Nanobody substitutions against a Helicobacter pylori tetratricopeptide repeat protein

The target is a tetratricopeptide repeat protein from Helicobacter pylori, possibly a single domain of it, and the binder is a nanobody (VHH). All structures and outcomes here are computed predictions, and none comes from an assay.

Target sequence: AKGVQKDLKKALANFKRGCHLKDGASCVSLGYMYEAGMNVRQNEEEALNLYKKGCSLKEGSGCYNVAVMYYTGKGAPKDLDKATSYYKKGCALGFSGSCKILEVVGKKSDNLQDDAQNDTQDDTQ

Starting nanobody: QVQLQESGGGLVQAGGSLRLSCAASGSIYHNSLMTWYRQAPGKQREWVATMIPGGLALYASSVEGRFTLSRDNAKNTVYLQMNSLKPEDTAVYYCNLDQFNREYWGQGTQVTVSS

Predicted starting complex, target first:
């Protein structure tokens, strides 16, 4: 237990430093520690902020995690439009989970639109 | 690194139920995606349901209300409970895990629904 706590303290310090030095993966890792409360007080809002920083630093897993948090309403009110936007960013950065979610969510939206609408707007944008 | 094995398929009368299992050979990470697809003969593979992080599930409209996803983390297994089965549900069902930017597929399990 004490060895695990010492390892977590080292990890926290290293991720804080890496994120300060603009390492996107370090920002995402630090975000995980805040989301899970690993050797810090659990804080979903701070986790979201750190994932956004990772995303802005081109870390696709950060974009994916931001999208998940908006989709589920963790760390911010649920917002499907923002979630979709961040899934698109993650997919563009090569994070396959983001691409898969876009495919699944897009198919559900298209089906509902097809069932509910008879106009021709949309797909040409 | 991760291997997936589907089970629970079989022959069932219309209106019946089956429960499919997808067992992973390793740990399923909390931010992973678990998806069920199905493919009927001569048709393209079709999305059925996805369990996203946080335990939230999305379903294709054709199965919503009849199919339910659940997860047993201790067994690294995801389940698809299929109720009120119809002949059009007949297909090979595949599970898919997207984890650490890698995709893993099972070999599939046959579900046949007779009238």
């Amino acid at each position: 237990a004490k060895g695990v706590q010492k390892d977590l303290k080292k990890a926290l310090a290293n991720f804080k430093r890496g994120c300060h030095l603009k390492d996107g993966a370090s920002c995402v890792s630090l975000g995980y520690m805040y989301e899970a409360g690993m050797n810090v007080r659990q804080n979903e809002e701070e986790a979201l902020n750190l994932y956004k920083k990772g995303c802005s630093l081109k870390e696709g897993s950060g974009c994916y995690n931001v999208a998940v948090m908006y989709y589920t309403g963790k760390g911010a009110p649920k917002d499907l439009d923002k979630a979709t936007s961040y899934y698109k960013k993650g997919c563009a950065l090569g994070f396959s989970g983001s691409c898969k979610i876009l495919e699944v969510v897009g198919k559900k939206s298209d089906n509902l639109q097809d069932d509910a609408q008879n106009d021709t707007q949309d797909d040409t944008q | 690194q991760v291997q997936l094995q589907e089970s629970g398929g079989g022959l069932v009368q219309a209106g019946g139920s089956l429960r499919l299992s997808c067992a992973a050979s390793g740990s399923i990470y909390h931010n992973s995606l678990m998806t069920w697809y199905r493919q009927a003969p001569g048709k393209q593979r079709e999305w059925v349901a996805t369990m996203i992080p946080g335990g939230l599930a999305l379903y294709a409209s054709s199965v919503e209300g009849r199919f339910t996803l659940s997860r047993d983390n201790a067994k690294n297994t995801v389940y698809l409970q299929m109720n009120s089965l119809k002949p059009e549900d007949t297909a090979v069902y595949y599970c898919n895990l997207d984890q650490f930017n890698r995709e893993y597929w099972g070999q599939g399990t046959q579900v046949t629904v007779s009238s």

Residues are numbered sequentially along each chain, without an antibody numbering scheme. The starting design lies across a mostly helical surface. In CDR1, Y29 rests against target Y32, N31 hydrogen-bonds to target Y64 and N65, and L33 covers target G97 and I101. In CDR2, I52 and L56 meet target Y71, P53 meets target V68, and the Y59 backbone bonds to target K108. CDR3 works around target F95, S96 and K100. The framework also takes part, with Y37, W47 and E64 engaging target K100, V104 and K108, respectively.

Each round makes substitutions in the reference, the best design so far, and is compared with it.

Round 1. Y59E/N101R/E103M changes the residue whose backbone bonds to target K108, the asparagine against target F95 and S96, and a salt-bridge partner of target K100. Checked in silico, it looks like a downgrade and is dropped. No reliable pose emerges. Removing an acid and adding an arginine near target K100 may be unfavorable, though the three effects cannot be separated.

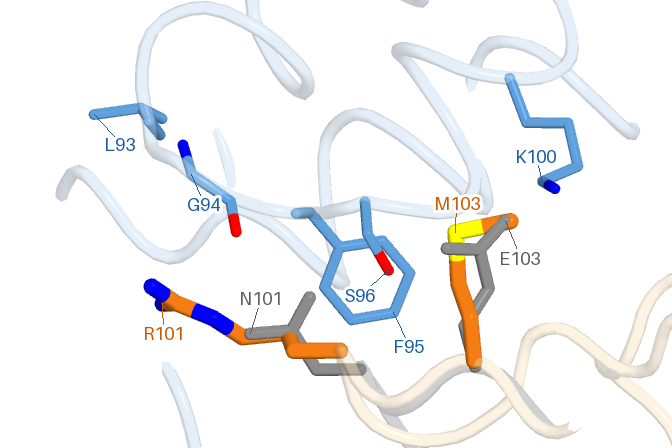
N101R and E103M laid onto the earlier pose near target F95, S96 and K100, with old side chains gray, new ones orange and target residues blue. The close-ups each come from a single predicted structure, whose polar contacts are dashed; only those that persist from model to model count as bonds in the text.

Round 2. L56T/D98E alters a CDR2 contact with target Y71 and a CDR3 hydrogen bond to target S96. The variant is expected to bind on par with the reference, which stays. T56 still meets target Y71. The longer E98 keeps the S96 bond and reaches target F95 and the backbone of S96 and G97, while binder N101 gains a bond to target E59. The extra contacts bring no net predicted benefit.

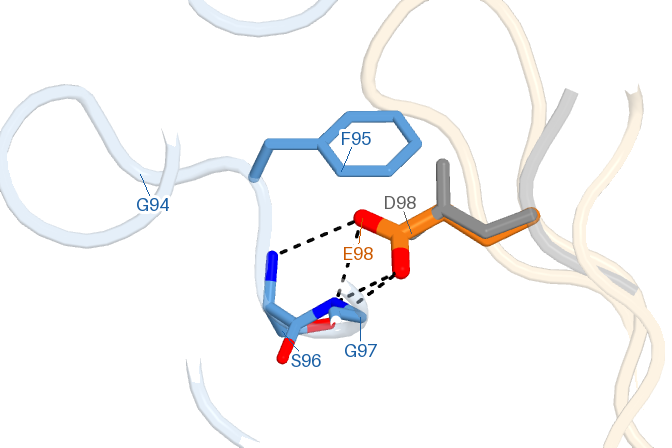
D98E near target G94, F95, S96 and G97, with the old binder laid onto the new pose.

Round 3. N31Y/Y59W/N101F places large aromatics at residues that hydrogen-bond to target Y64 and N65, K108, and S96, respectively. Scored against the reference, its predicted binding is worse, and it is set aside. The complex cannot be modelled with confidence. Both asparagines occupy polar sites where a ring may fit poorly.

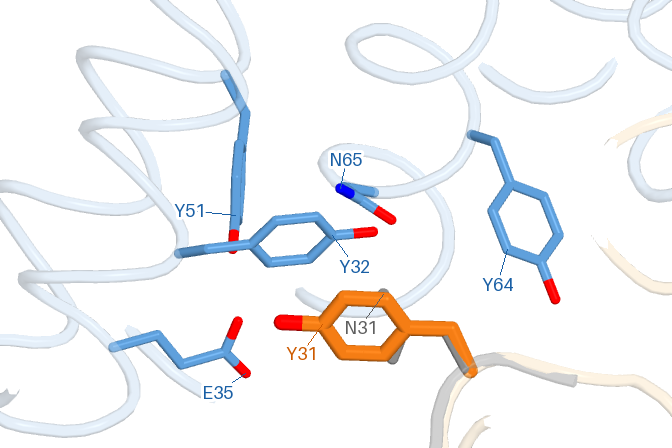
N31Y laid onto the earlier pose near target Y32, Y64 and N65.

Round 4. H30M/L58Y/N96W replaces H30, which grazes target Y32, L58, which grazes target Y71, V104 and V105, and N96, which hydrogen-bonds to target K100. With these changes, predicted binding comes out weaker, so the reference stands. The placement is uncertain. Added bulk and the loss of the lysine's amide partner are both plausible causes.

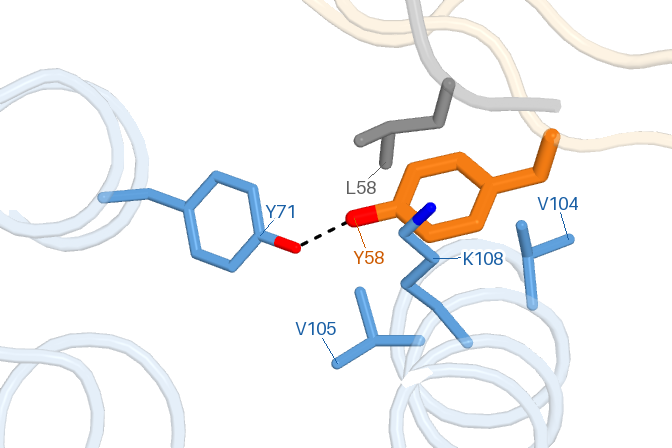
L58Y beside target Y71, V104, V105 and K108.

Round 5. P53F/R102V exchanges the CDR2 proline lying against target V68 and a CDR3 arginine with no lasting contact. With both present, the binder's hold is expected to loosen, and neither is kept. No dependable pose is found. Phenylalanine may crowd target V68 or free a turn that proline restrains, but it is not tested alone.

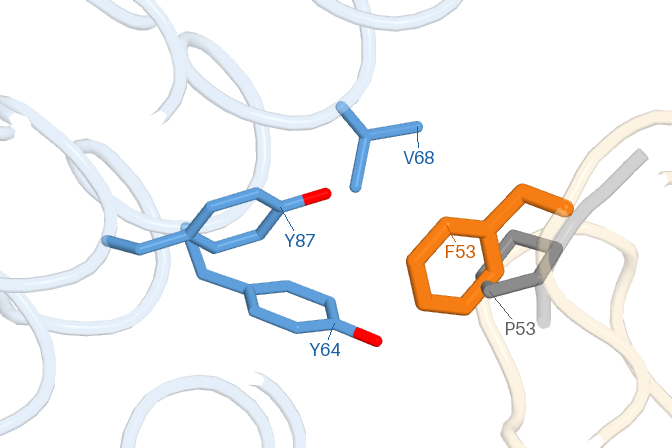
P53F beside target Y64, V68 and Y87.

Round 6. Y29R/D98E changes the ring against target Y32 and the acid bonded to target S96. When the pair is applied, predicted binding weakens, and the reference is unchanged. The model settles on no clear pose. Since D98E was part of a neutral variant in round 2, suspicion falls on Y29R, which trades aromatic contact for a positive charge.

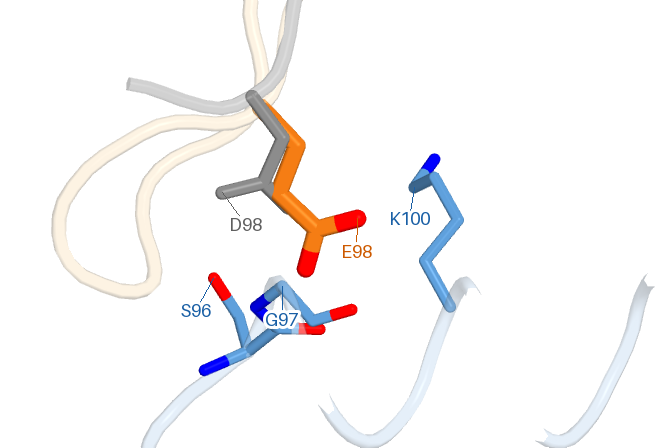
D98E laid onto the earlier pose near target S96, G97 and K100.

Round 7. N31I/T50A/Y59L alters the asparagine bonded to target Y64 and N65, a threonine skimming target V104, and the backbone partner of target K108. In silico it looks like a step down and is discarded. Its position on the target is unresolved. Isoleucine has no side-chain group to bond with target N65, which may account for part of the loss.

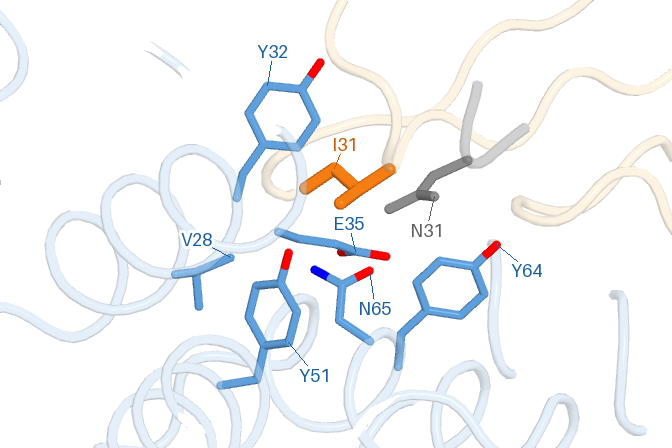
N31I among target Y32, E35, Y64 and N65.

Round 8. L33I/A57G/L58V changes L33, over target G97 and I101, A57, without a steady contact, and L58, loosely near target Y71, V104 and V105. The variant is predicted to bind more strongly, and it becomes the reference. I33 keeps the old contacts and adds target K100, V58 settles against target V104 and K108, and G57 stays clear. The beta-branched side chains may fit these helices more snugly, though no single substitution can be credited.

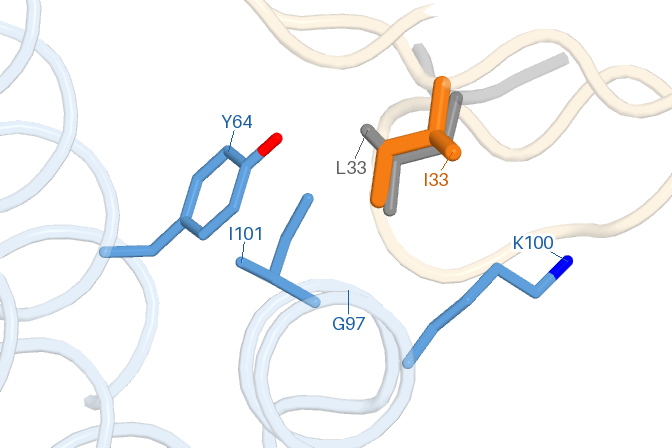
L33I beside target Y64, G97, K100 and I101.

Round 9. V58I/F100G enlarges the valine against target V104 and K108 and strips a CDR3 side chain that has no regular partner. Its computed binding is judged worse than that of the reference, and it is dropped. No trustworthy pose results. The extra carbon may crowd the helix, or glycine may make CDR3 too flexible.

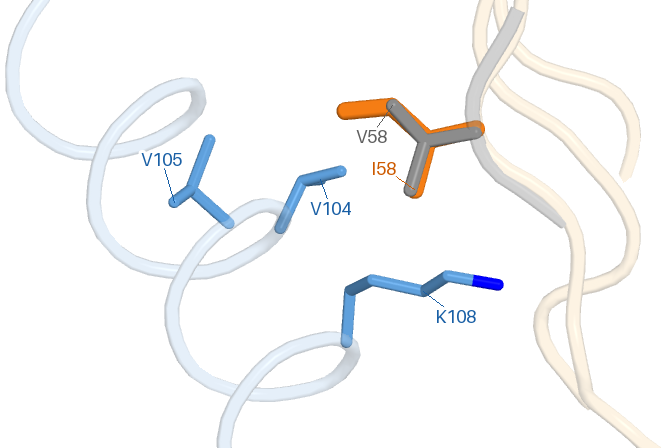
V58I laid onto the earlier pose near target V104, V105 and K108.

Round 10. I33L/V58L restores both leucines while keeping G57. In the reference, I33 touches target G97, K100 and I101, and V58 touches target V104 and K108. With the reversal, predicted binding comes out weaker, so I33 and V58 stay.

The pose shifts: L33 swaps target K100 for Y64, L58 moves to target Y71, and H30 picks up target Y32. Binder I52 loses target Y71, and D98 loses the salt bridge to target K100 that it makes in the reference. G57 alone therefore seems insufficient for the round 8 gain, which needs I33, V58 or both.

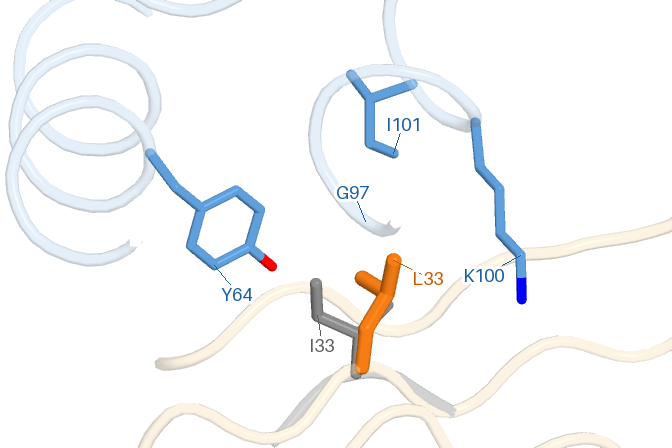
I33L near target Y64, G97, K100 and I101, with the old binder laid onto the new pose.

Round 11. N31Q/G54I/D98Y lengthens the amide bonded to target Y64 and N65, adds a side chain close to target T72, and replaces the acid paired with target K100. With all three present, the hold is predicted to loosen sharply, and none is kept. No convincing pose remains. The missing salt bridge is one candidate cause, and crowding in CDR1 or CDR2 is another.

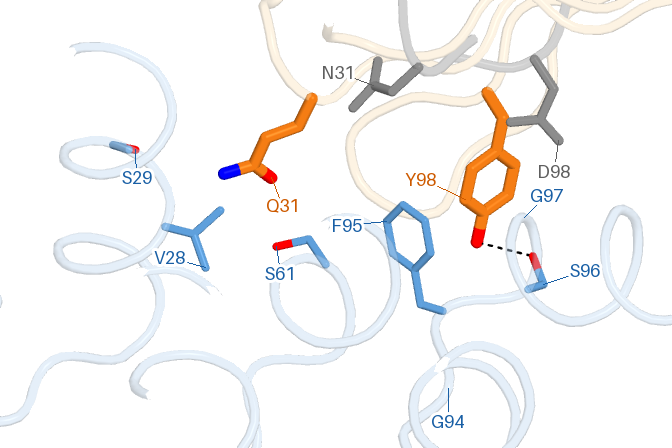
D98Y and N31Q, with target S61, F95, S96 and G97 among the residues drawn.

Round 12. N31D/Y59H changes the asparagine at target Y64 and N65 and a tyrosine that now only brushes target K108. When these are applied, modelled binding weakens, and the reference stands. The pose is again uncertain. Aspartate keeps the shape of asparagine but loses its side-chain hydrogen-bond donor, which may matter at target N65. Y59H could also contribute.

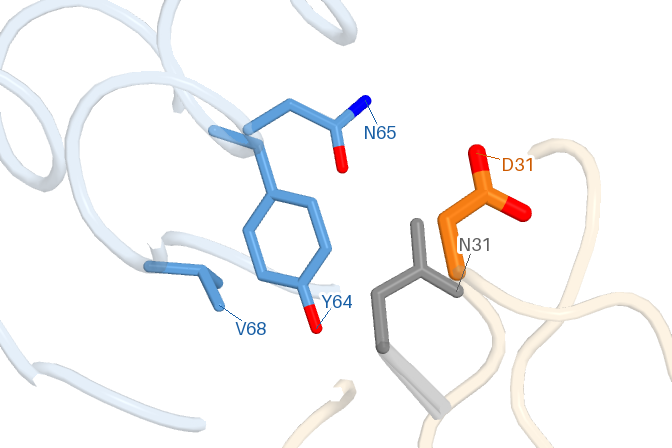
N31D beside target Y64, N65 and V68.

Round 13. I52L alone moves the branch point of a CDR2 side chain touching target Y71 and I101. Checked in silico, it looks like a downgrade, and I52 is retained. Leucine touches the same residues, so the contacts do not explain the loss. A finer difference in shape may be responsible.

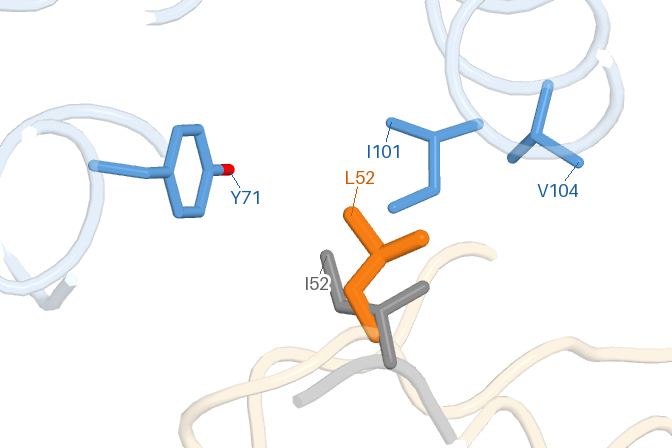
I52L beside target Y71, I101 and V104.

Round 14. D98Y alone replaces the aspartate that lies against target K100 and forms a salt bridge with it. The variant is expected to bind far more weakly, and it is discarded. It has no reliable pose. This substitution is enough to produce a drop like that of round 11, probably because a bulky neutral ring cannot stand in for a carboxylate beside the lysine.

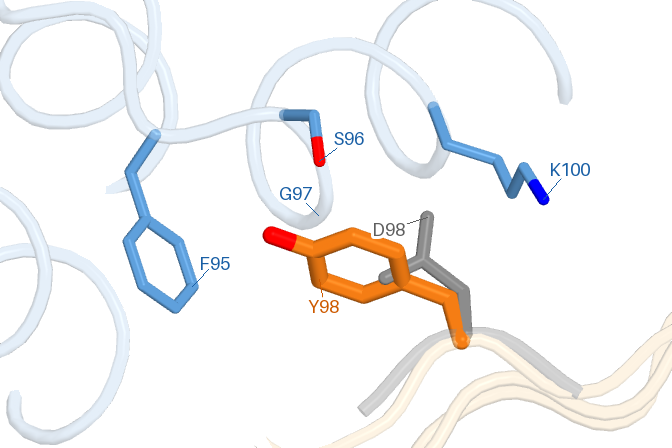
D98Y laid onto the earlier pose near target F95, S96, G97 and K100.

Round 15. L56T alone puts a smaller, more polar residue where leucine leans on target Y71. Scored against the reference, its predicted binding is better, and it is carried forward. T56 only grazes target Y71, so added contact is not the explanation. Threonine may suit the edge of the interface or the loop's shape. Round 2 showed no gain, but it included D98E and used a different background.

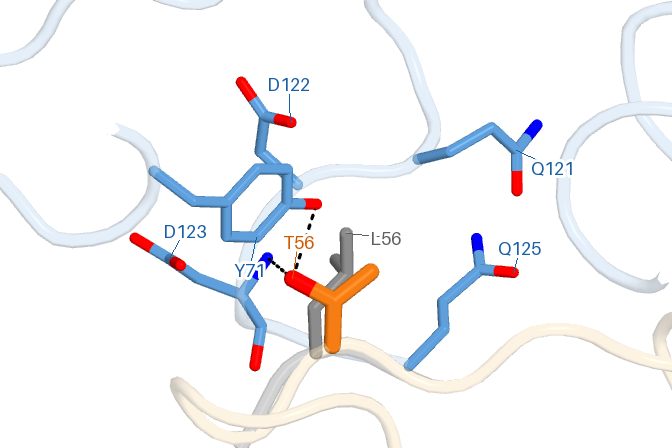
L56T with target Y71, Q121, D122, D123 and Q125.

Round 16. S32P/M34L/R102V changes a CDR1 serine that skims target Y64 and two residues without steady target contacts. With this set, predicted binding comes out stronger, giving a new reference. P32 still only skims target Y64, and L34 and V102 stay clear. Elsewhere, H30 replaces Y29 against target Y32, T56 and D98 close in on target Y71 and K100, and N101 eases off target F95. The effect seems indirect, perhaps through a stiffer CDR1, and belongs to the set as a whole.

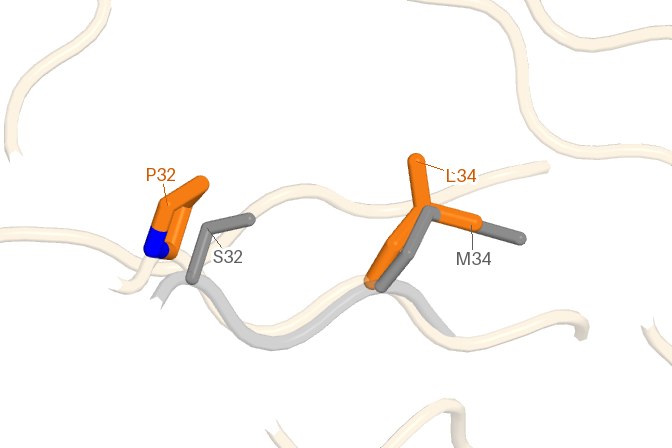
S32P and M34L, with no target residue close enough to be drawn.

Round 17. D98E/F100N lengthens the acid paired with target K100 and replaces a ring that now rests on target F95. Provided both are present, the hold is predicted to tighten, and the variant becomes the reference. E98 keeps the salt bridge and adds hydrogen bonds to target S96 and the G97 backbone, while N100 has little contact with target F95. The longer reach may let one acid serve both sites. D98E brought no gain in its earlier pairings, so F100N or the changed background may matter too.

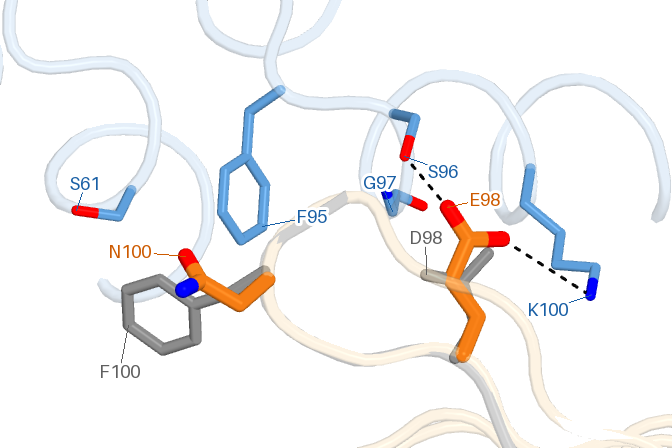
D98E and F100N near target F95, S96, G97 and K100.

Round 18. N96R/E98H/N101D alters the CDR3 polar network: N96 bonds to target K100, E98 to target S96, G97 and K100, and N101 to target G94 and S96. When the set is applied, predicted binding weakens greatly, and the reference stays. No confident placement is obtained. A likely reason is that target K100 loses an acidic partner and faces an arginine instead of an amide.

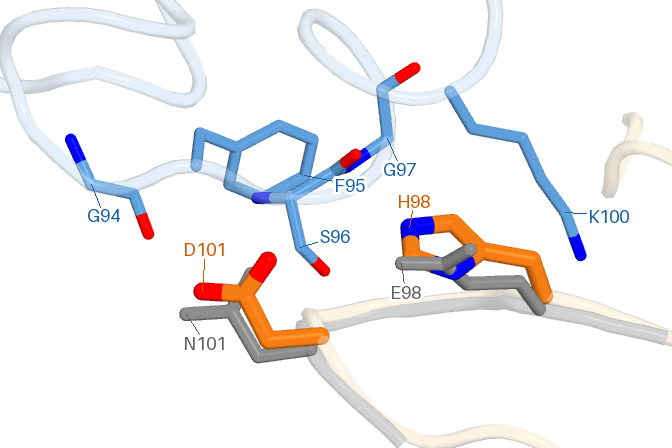
N101D and E98H laid onto the earlier pose near target G94, F95, S96, G97 and K100.

Round 19. T35W/P53Q/T56V changes a threonine just within reach of target K100, the proline against target V68, and the threonine against target Y71. In silico it looks like a major downgrade and is dropped. The complex has no well-defined pose. Tryptophan may crowd the lysine, and losing the proline may disturb CDR2, but neither effect is isolated.

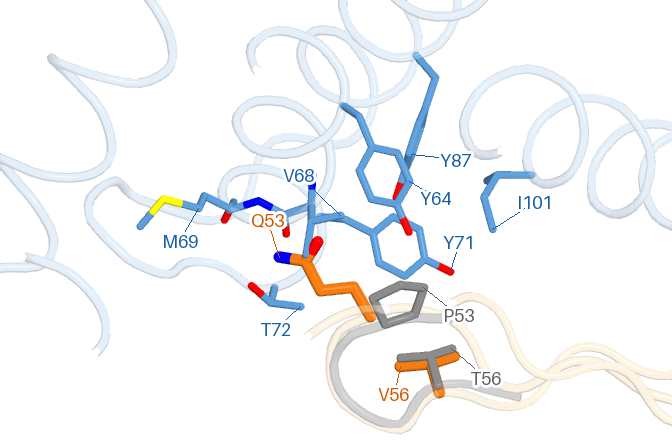
P53Q and T56V laid onto the earlier pose near target Y64, V68, Y71 and T72.

The best design overall is the round 17 variant, carrying S32P/L33I/M34L/L56T/A57G/L58V/D98E/F100N/R102V. It is predicted to bind far better than the starting design, and its interface is modelled with confidence.

Final nanobody: QVQLQESGGGLVQAGGSLRLSCAASGSIYHNPILTWYRQAPGKQREWVATMIPGGTGVYASSVEGRFTLSRDNAKNTVYLQMNSLKPEDTAVYYCNLEQNNVEYWGQGTQVTVSS

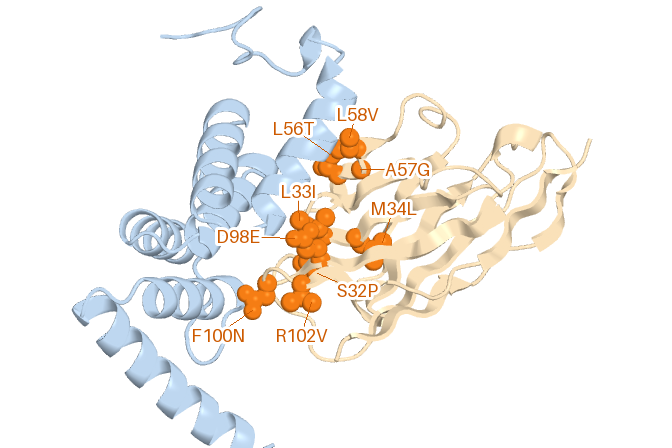
The final complex, with the target pale blue, the binder pale orange and side chains that differ from the start as orange spheres.

Around target K100 and the G94 to G97 stretch, the predictions favor acids and amides. Binder E98 and E103 form salt bridges with the lysine, N96 hydrogen-bonds to it, and E98 and N101 bond to target S96 and the nearby backbone.

Along the helices, they favor compact, often beta-branched side chains: binder I33 over target Y64, G97, K100 and I101, I52 and T56 at target Y71, P53 at target V68, and V58 at target K108. Binder T50 and W47 cover target V104, and framework E64 pairs with target K108. In CDR1, H30 meets target Y32 and E35, and N31 bonds to target Y64 and N65. Every variant replacing N31 is predicted to be worse, although each carries other substitutions.

The clearest things to avoid are tyrosine at binder position 98 and leucine at 52, each tested alone, and the paired return to leucine at 33 and 58. With less certainty, the predictions also disfavor large aromatics at the binder's small polar contacts, new positive charge near target K100, and the loss of P53.